# Reshaping a minibinder against a bacterial DinB-like protein

A phenylalanine near the beginning of the target's chain offered its ring to both helices of a 68-residue minibinder. The target was a bacterial DinB-like domain-containing protein. Every structure and outcome here was predicted computationally, and none was tested by experiment.

Target sequence: MKTRVNFLRELLIQAYEGSRWHSFKAAIKGLTPDEALWRPPGGYRGFRWADGSILRIIFHLGADKIVQIATAFGEGAIDWTAMEHRFKAMGGDLEAALQIAQEGHEAALDALAPLSDDDLGVERPYWGGGRMSTGDLFLMLAEHDFYHAGQIQYIRGLYAAQKEASA

Starting binder: DDDDDVSLEIESEERAGELFSLLKFALDGLFRQLDRAFRGDPDIDDFFFYFFLFQFVMREIREWLLNP

The two are predicted to dock like this:
């Protein structure tokens, strides 16, 4: 039976590109390199991967999927350091981040495709040494895209407001 | 027995549709609150409603996915 696997597949698609208003692709529609690089004023001190810009969010969104899939379904050969080096080698720009985002999305779909509903209860390695059910893993990956789509839309709202005030 | 199997599959597909609809409703509400905040007109009660609805829906999805 694949009713639950098909639900997860559709949820991943909706979170990445299918939802007209809530997906990652909806959030970045019309995004320019200048806007992607913009950092809200006041500086940023938070997660190691972030600097306050949309560019870093896009890279993180893709790289996280690649790392999590490699950990859960591979031998963990791809880690965050490897993804940072790869991003820099690709030019570290919006085009590179978007390619990594697409690769992460495809990696998640490819890992899910051969599974059945019975496989969703199987526990797998999770980044950081823990374990997570297969179903929870894919649900988290879809949730993560919606979460970052919201962050991106918020920053774009700030950018637009800042541009208007400066006009 | 065969009718029971078909009934269980139909109920599962109906539940999937319900969960998608609830998730979309919660996300629509949350994104609308983002738009209101940009305009300087946030609705705190509506934000918390859609935030808790979203959390509830995500929990229901998880329970359904792992259903034994």

That phenylalanine, the target's F7, met binder residues L19 and F20 from the first helix and I61 and W64 from the second. The binder's first helix continued past the target's H22 and F146 toward Y154, while its second crossed the target's D136, L139 and E143. Each step made one replacement in the current lead, meaning the best design so far, which was initially the starting binder.

## 1. W64->S

The binder's W64, late in the second helix, lay against the target's T3, R4 and F7 and made a backbone hydrogen bond to R4. With serine there, the modelled interaction got weaker, and the replacement was dropped. The binder could no longer be placed reliably, perhaps because so small a side chain left the patch around F7 uncovered.

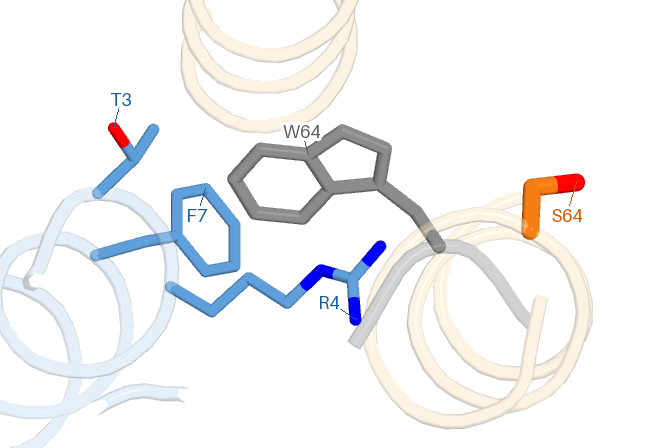
W64->S beside T3, R4 and F7, with the old side chain in gray, the new one in orange and target residues in blue. Dashes in these pictures mark polar contacts in a single prediction; a bond that most other predictions lack is treated as absent in the text.

## 2. F31->Y

In the first helix, F31 nestled among the target's W21, H22, A149, G150 and Q153. Tyrosine left the modelled interaction about as strong, so F31 stayed. The new residue touched H22 and Q153 and hydrogen-bonded to the target backbone at H22, F146 and G150. Those bonds may only have repaid the lost packing and the cost of taking a hydroxyl out of water.

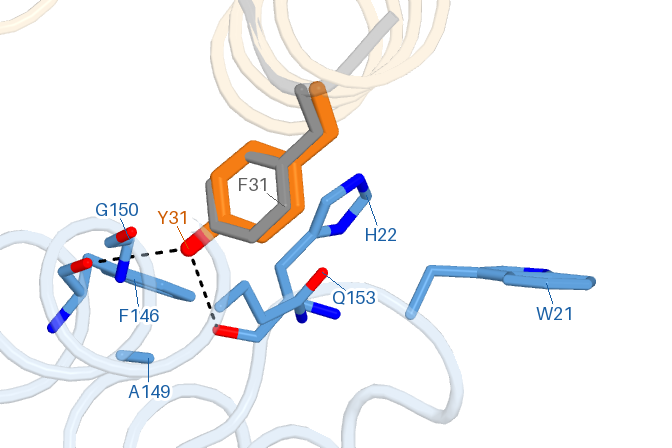
F31->Y among the target's W21, H22, F146, A149, G150 and Q153.

## 3. L23->M

L23, in the first helix, only grazed the target's L11 and F146. Changing it to methionine made little difference to the modelled interaction, and leucine was retained. Methionine did settle against both residues, but the cost of ordering its flexible chain possibly cancelled the gain.

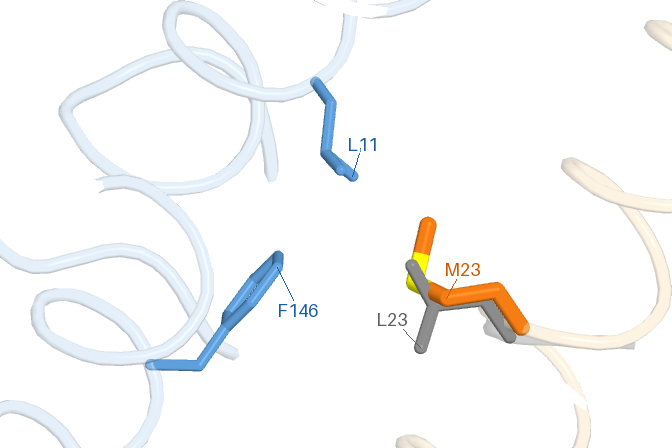
L23->M near the target's L11 and F146.

## 4. I61->E

From the second helix, I61 pressed against the target's F7 and L139. The modelled interaction weakened with glutamate, which was discarded. No dependable bound arrangement emerged. A likely cause was the charge, since a carboxylate between nonpolar side chains gives up water without gaining a partner.

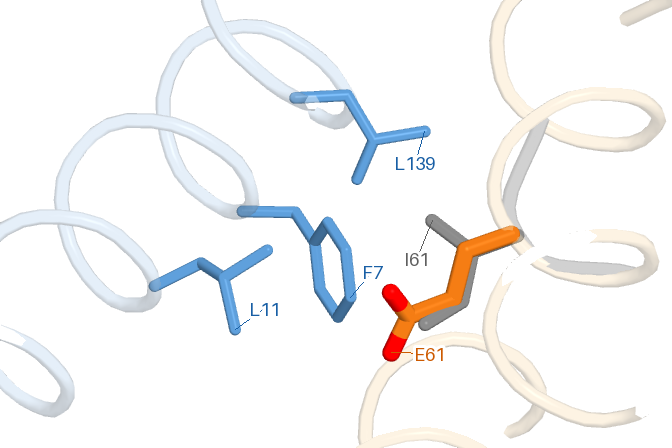
I61->E with the target's F7, L11 and L139.

## 5. D28->Q

The first helix's D28 leaned on H22, in a target loop, and hydrogen-bonded to it. With glutamine the modelled interaction held roughly steady, and the current lead kept aspartate. Glutamine still touched H22 but lacked the bond, suggesting that this bond contributed little.

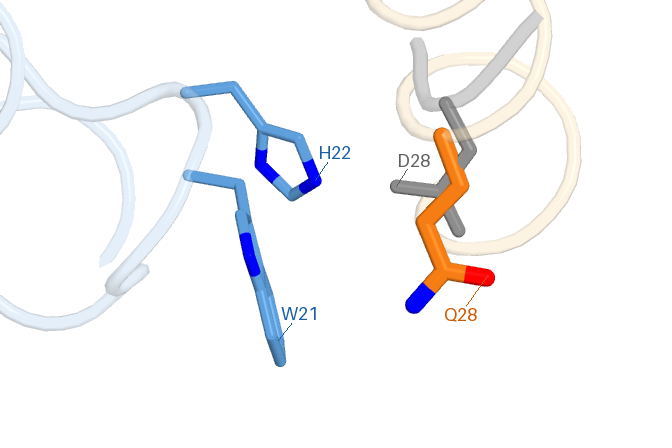
D28->Q beside the target's W21 and H22.

## 6. F38->M

Toward the end of the first helix, F38 covered the target's G157. Methionine made the modelled interaction neither clearly stronger nor weaker and was not adopted. It rested on the target's Y154 instead, while the distant binder residue L66 picked up the target's S133. One nonpolar contact seemed to have been traded for another of similar worth.

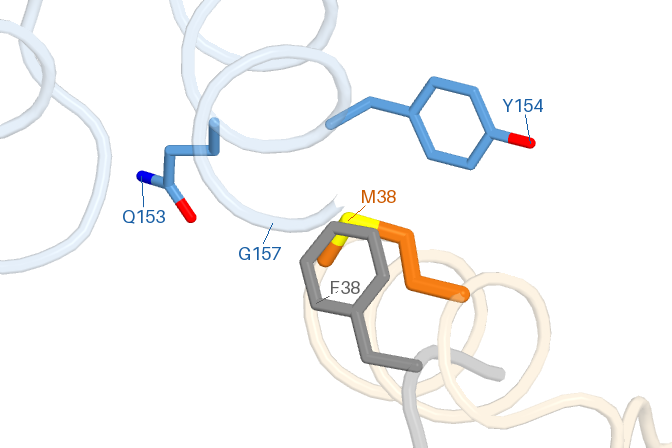
F38->M near the target's Q153, Y154 and G157.

## 7. N67->W

N67, in the binder's tail, brushed the target's R4. The modelled interaction was essentially unchanged by tryptophan, so asparagine remained. The large ring also only skimmed R4, probably because a loose chain end did little to hold it against the target.

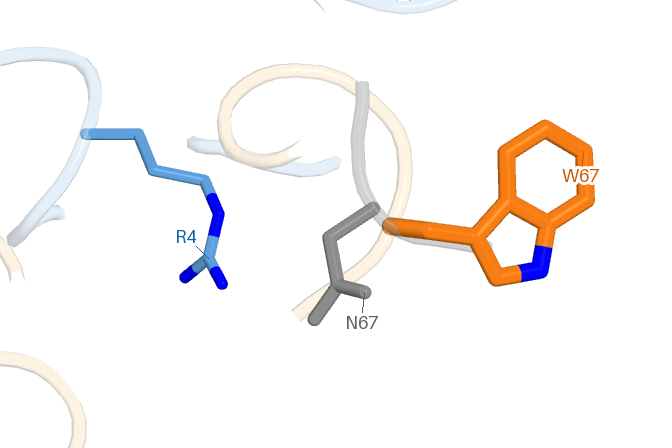
N67->W next to the target's R4.

## 8. W64->F

This step returned to W64, which contacted the target's T3, R4 and F7. Phenylalanine gave a modelled interaction of similar strength, and W64 was kept. The smaller ring lost T3 but preserved the packing on R4 and F7, and the backbone bond to R4 survived. Set beside serine, this suggested that a bulky nonpolar face mattered more than tryptophan itself.

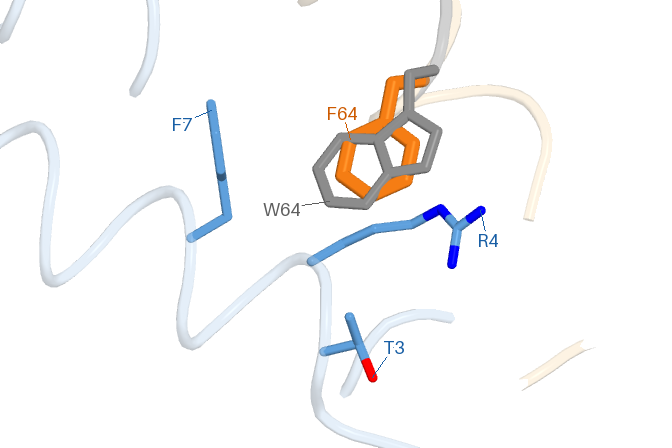
W64->F with the target's T3, R4 and F7.

## 9. S12->R

Early in the first helix, S12 sat against the target's T3. Arginine made the modelled interaction weaker and was set aside. The binder's position became too uncertain for contacts to be read. A long, positive side chain may have been crowded there, or repelled by the target's R4.

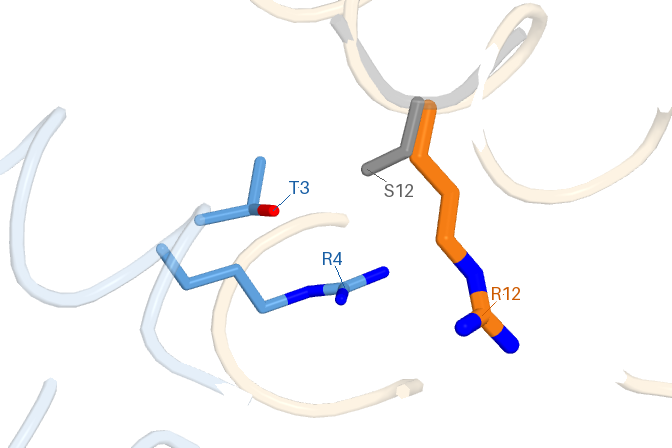
S12->R beside the target's T3 and R4.

## 10. K24->F

K24, midway along the first helix, had no lasting contact with the target. When it became phenylalanine, the modelled interaction got stronger, and this design became the current lead. The ring reached the target's L11, Q14 and F146. It probably widened the buried nonpolar surface at a spot where lysine had preferred water.

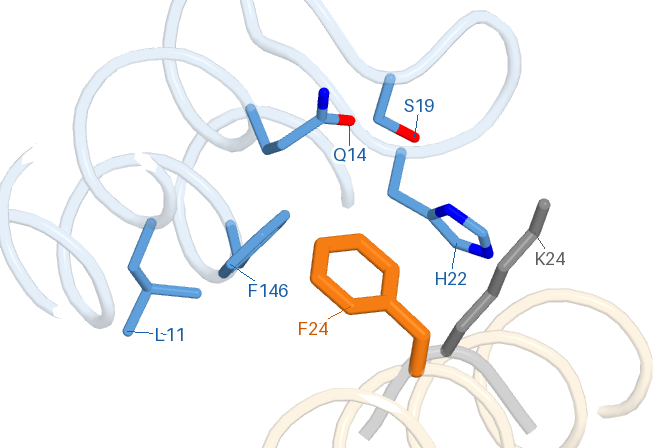
K24->F among the target's L11, Q14, S19, H22 and F146.

## 11. D28->P

In the current lead, D28 made a backbone hydrogen bond to the target's H22. Proline left the modelled interaction far weaker and was rejected. It touched H22 without that bond, and the binder's L34 came away from the target's G150 and Y154. Proline lacks the amide hydrogen that a helix relies on, so it likely distorted the first helix in a way that glutamine had not.

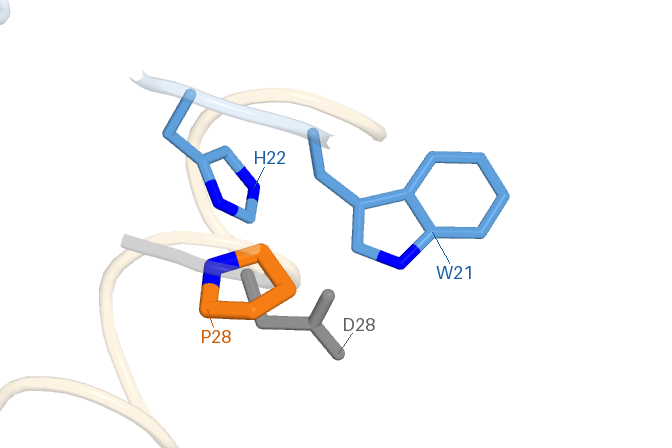
D28->P near the target's W21 and H22.

## 12. A16->I

The small A16 of the first helix lay just within reach of the target's T3 and F7. A weaker modelled interaction followed its replacement by isoleucine, so alanine stayed. Isoleucine engaged F7, but the binder's S12 lost a hydrogen bond to the target's R4, and its L23 and F24 lost the target's L11. The added bulk apparently propped the helix away from the surface.

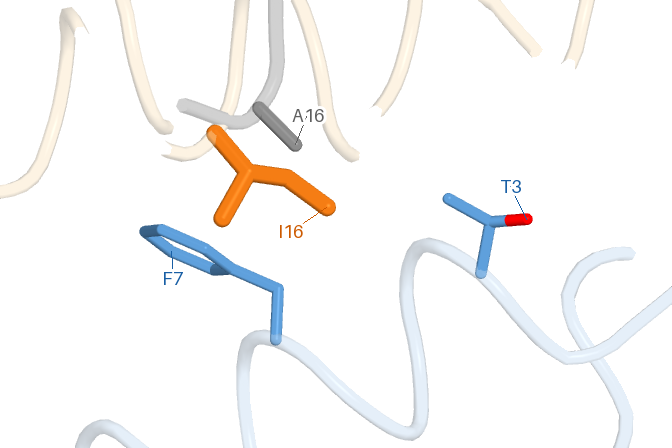
A16->I with the target's T3 and F7.

## 13. F24->L

The binder's F24 spanned the target's L11, Q14 and F146. With leucine the modelled interaction got weaker, and the ring was retained. Leucine made only glancing contact with the target's H22, and the binder's L34 lost the target's G150. Being nonpolar seemed insufficient without phenylalanine's reach and flat face.

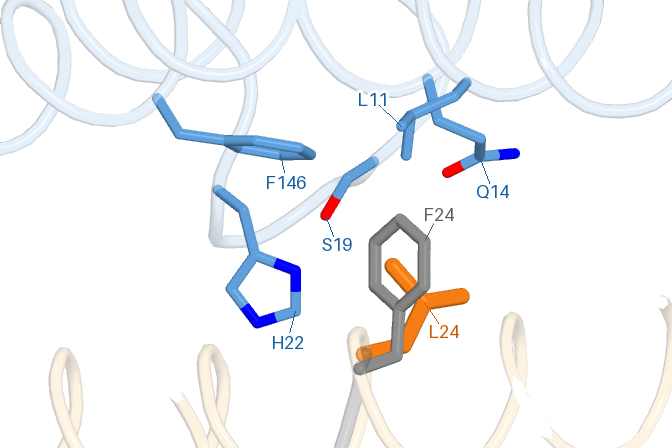
F24->L beside the target's L11, Q14, S19, H22 and F146.

## 14. F20->M

One helical turn earlier, F20 rested on the target's F7, E10, L11 and Q14. Methionine strengthened the modelled interaction and joined F24 in the current lead. It kept F7, E10 and L11 but not Q14, while the binder's F24 and L34 lost the target's L11 and Y154, respectively. These losses did not explain the gain, though a flexible chain may have fitted with less strain.

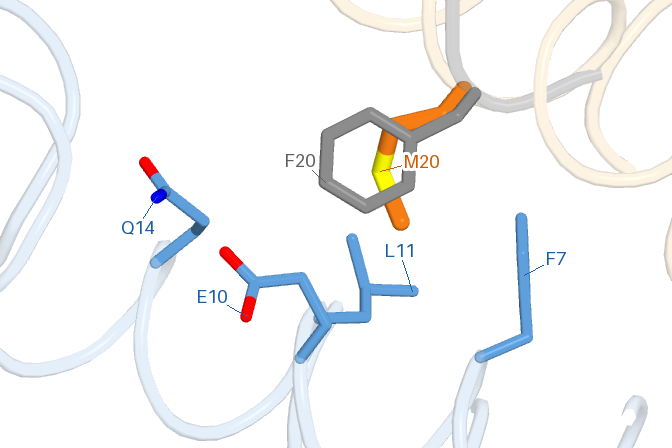
F20->M among the target's F7, E10, L11 and Q14.

## 15. F54->Y

In the second helix, F54 lay alongside the target's E143. The modelled interaction grew stronger with tyrosine, which was carried forward. Y54 preserved the packing and added a hydrogen bond to E143, although the binder's F38 lost touch with the target's A161. A hydroxyl is a good donor for a carboxylate, making the new bond the likely source of the gain.

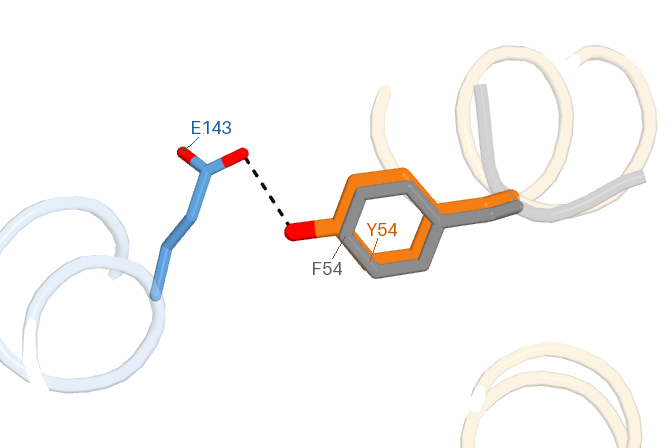
F54->Y next to the target's E143.

## 16. F24->Q

By now the binder's F24 contacted the target's Q14 and F146. Putting glutamine there made the modelled interaction much weaker, and the current lead stood. Glutamine scarcely reached the target's Q14 and H22, and the binder's L65 parted from the target's G135. Like lysine and leucine, it presumably could not cover F146 as the ring did, and its polarity may have added a penalty.

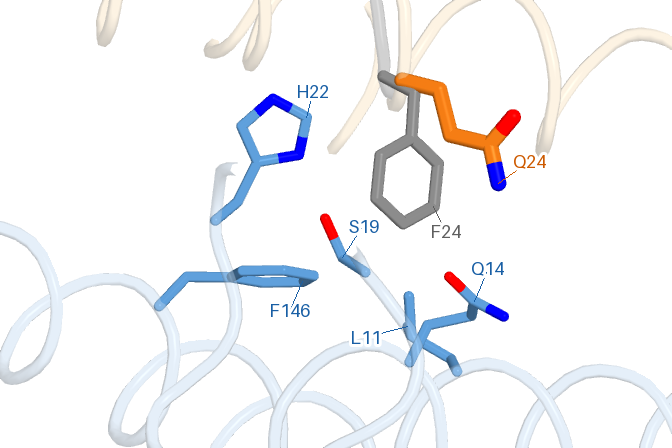
F24->Q with the target's L11, Q14, S19, H22 and F146.

## 17. A16->F

The binder's A16 still made only faint contact with the target's T3 and F7. Phenylalanine weakened the modelled interaction and was not kept. Its ring met the target's T3, N6 and F7, and the binder's S12 gained T3, but the binder's M20 and L65 lost the target's L11 and G135, respectively. As with isoleucine, local packing seemed to come at the expense of the wider fit.

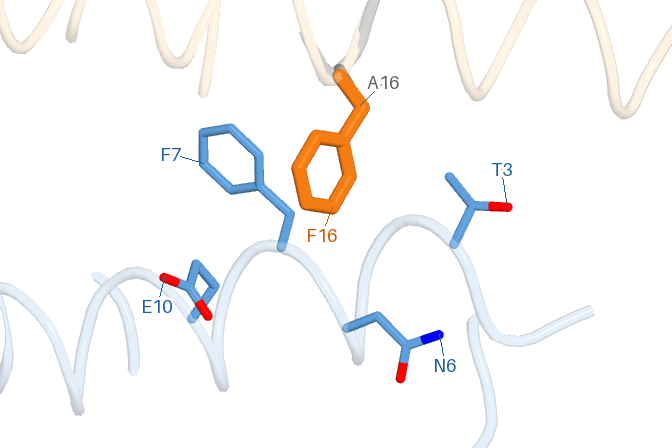
A16->F near the target's T3, N6, F7 and E10.

## 18. F38->V

At this point F38, in the first helix, lay across the target's Y154, G157 and L158. With valine the modelled interaction got stronger, and the replacement entered the current lead. V38 held Y154 and G157 and gave up L158, so contacts alone did not account for the result. Since methionine had made no difference in an earlier lead, a compact side chain may have fitted more easily than either longer one.

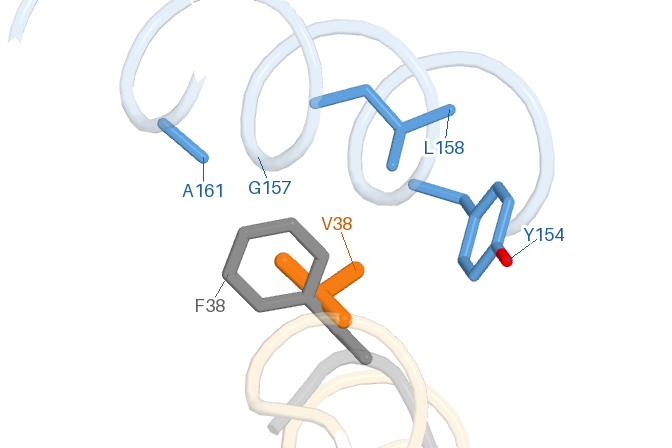
F38->V beside the target's Y154, G157, L158 and A161.

## The resulting design

The best design combined K24->F, F20->M, F54->Y and F38->V. Its modelled interaction was far stronger than the starting binder's, and its interface was predicted with confidence.

Final binder: DDDDDVSLEIESEERAGELMSLLFFALDGLFRQLDRAVRGDPDIDDFFFYFFLYQFVMREIREWLLNP

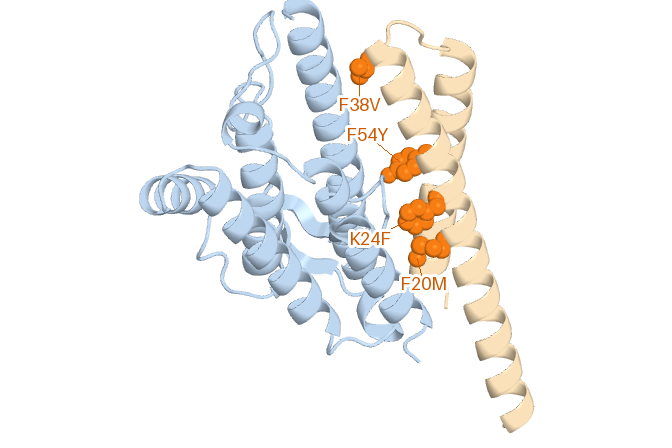
The whole final complex, with the target in pale blue, the binder in pale orange and the side chains that differ from the start as orange spheres.

## What this target wanted from a binder

The predictions favored nonpolar cover around the target's F7, L11 and L139. On the binder, that meant methionine at 20, isoleucine at 61 and an aromatic ring at 64, either tryptophan or phenylalanine. They also favored phenylalanine at 24 against the target's Q14 and F146, tyrosine at 54 to hydrogen-bond with the target's E143, and compact valine at 38 against the target's Y154 and G157.

Binder position 31, beside the target's H22, accepted phenylalanine or tyrosine, and position 23 accepted leucine or methionine. The binder's L19, L27, L34, M58 and L65 supplied further packing, and its R62 formed a salt bridge with the target's D136, but none of these was varied.

The predictions disfavored arginine at binder position 12, bulk at 16, leucine or glutamine in place of the ring at 24, proline within the helix at 28, a negative charge at 61 and a residue as small as serine at 64.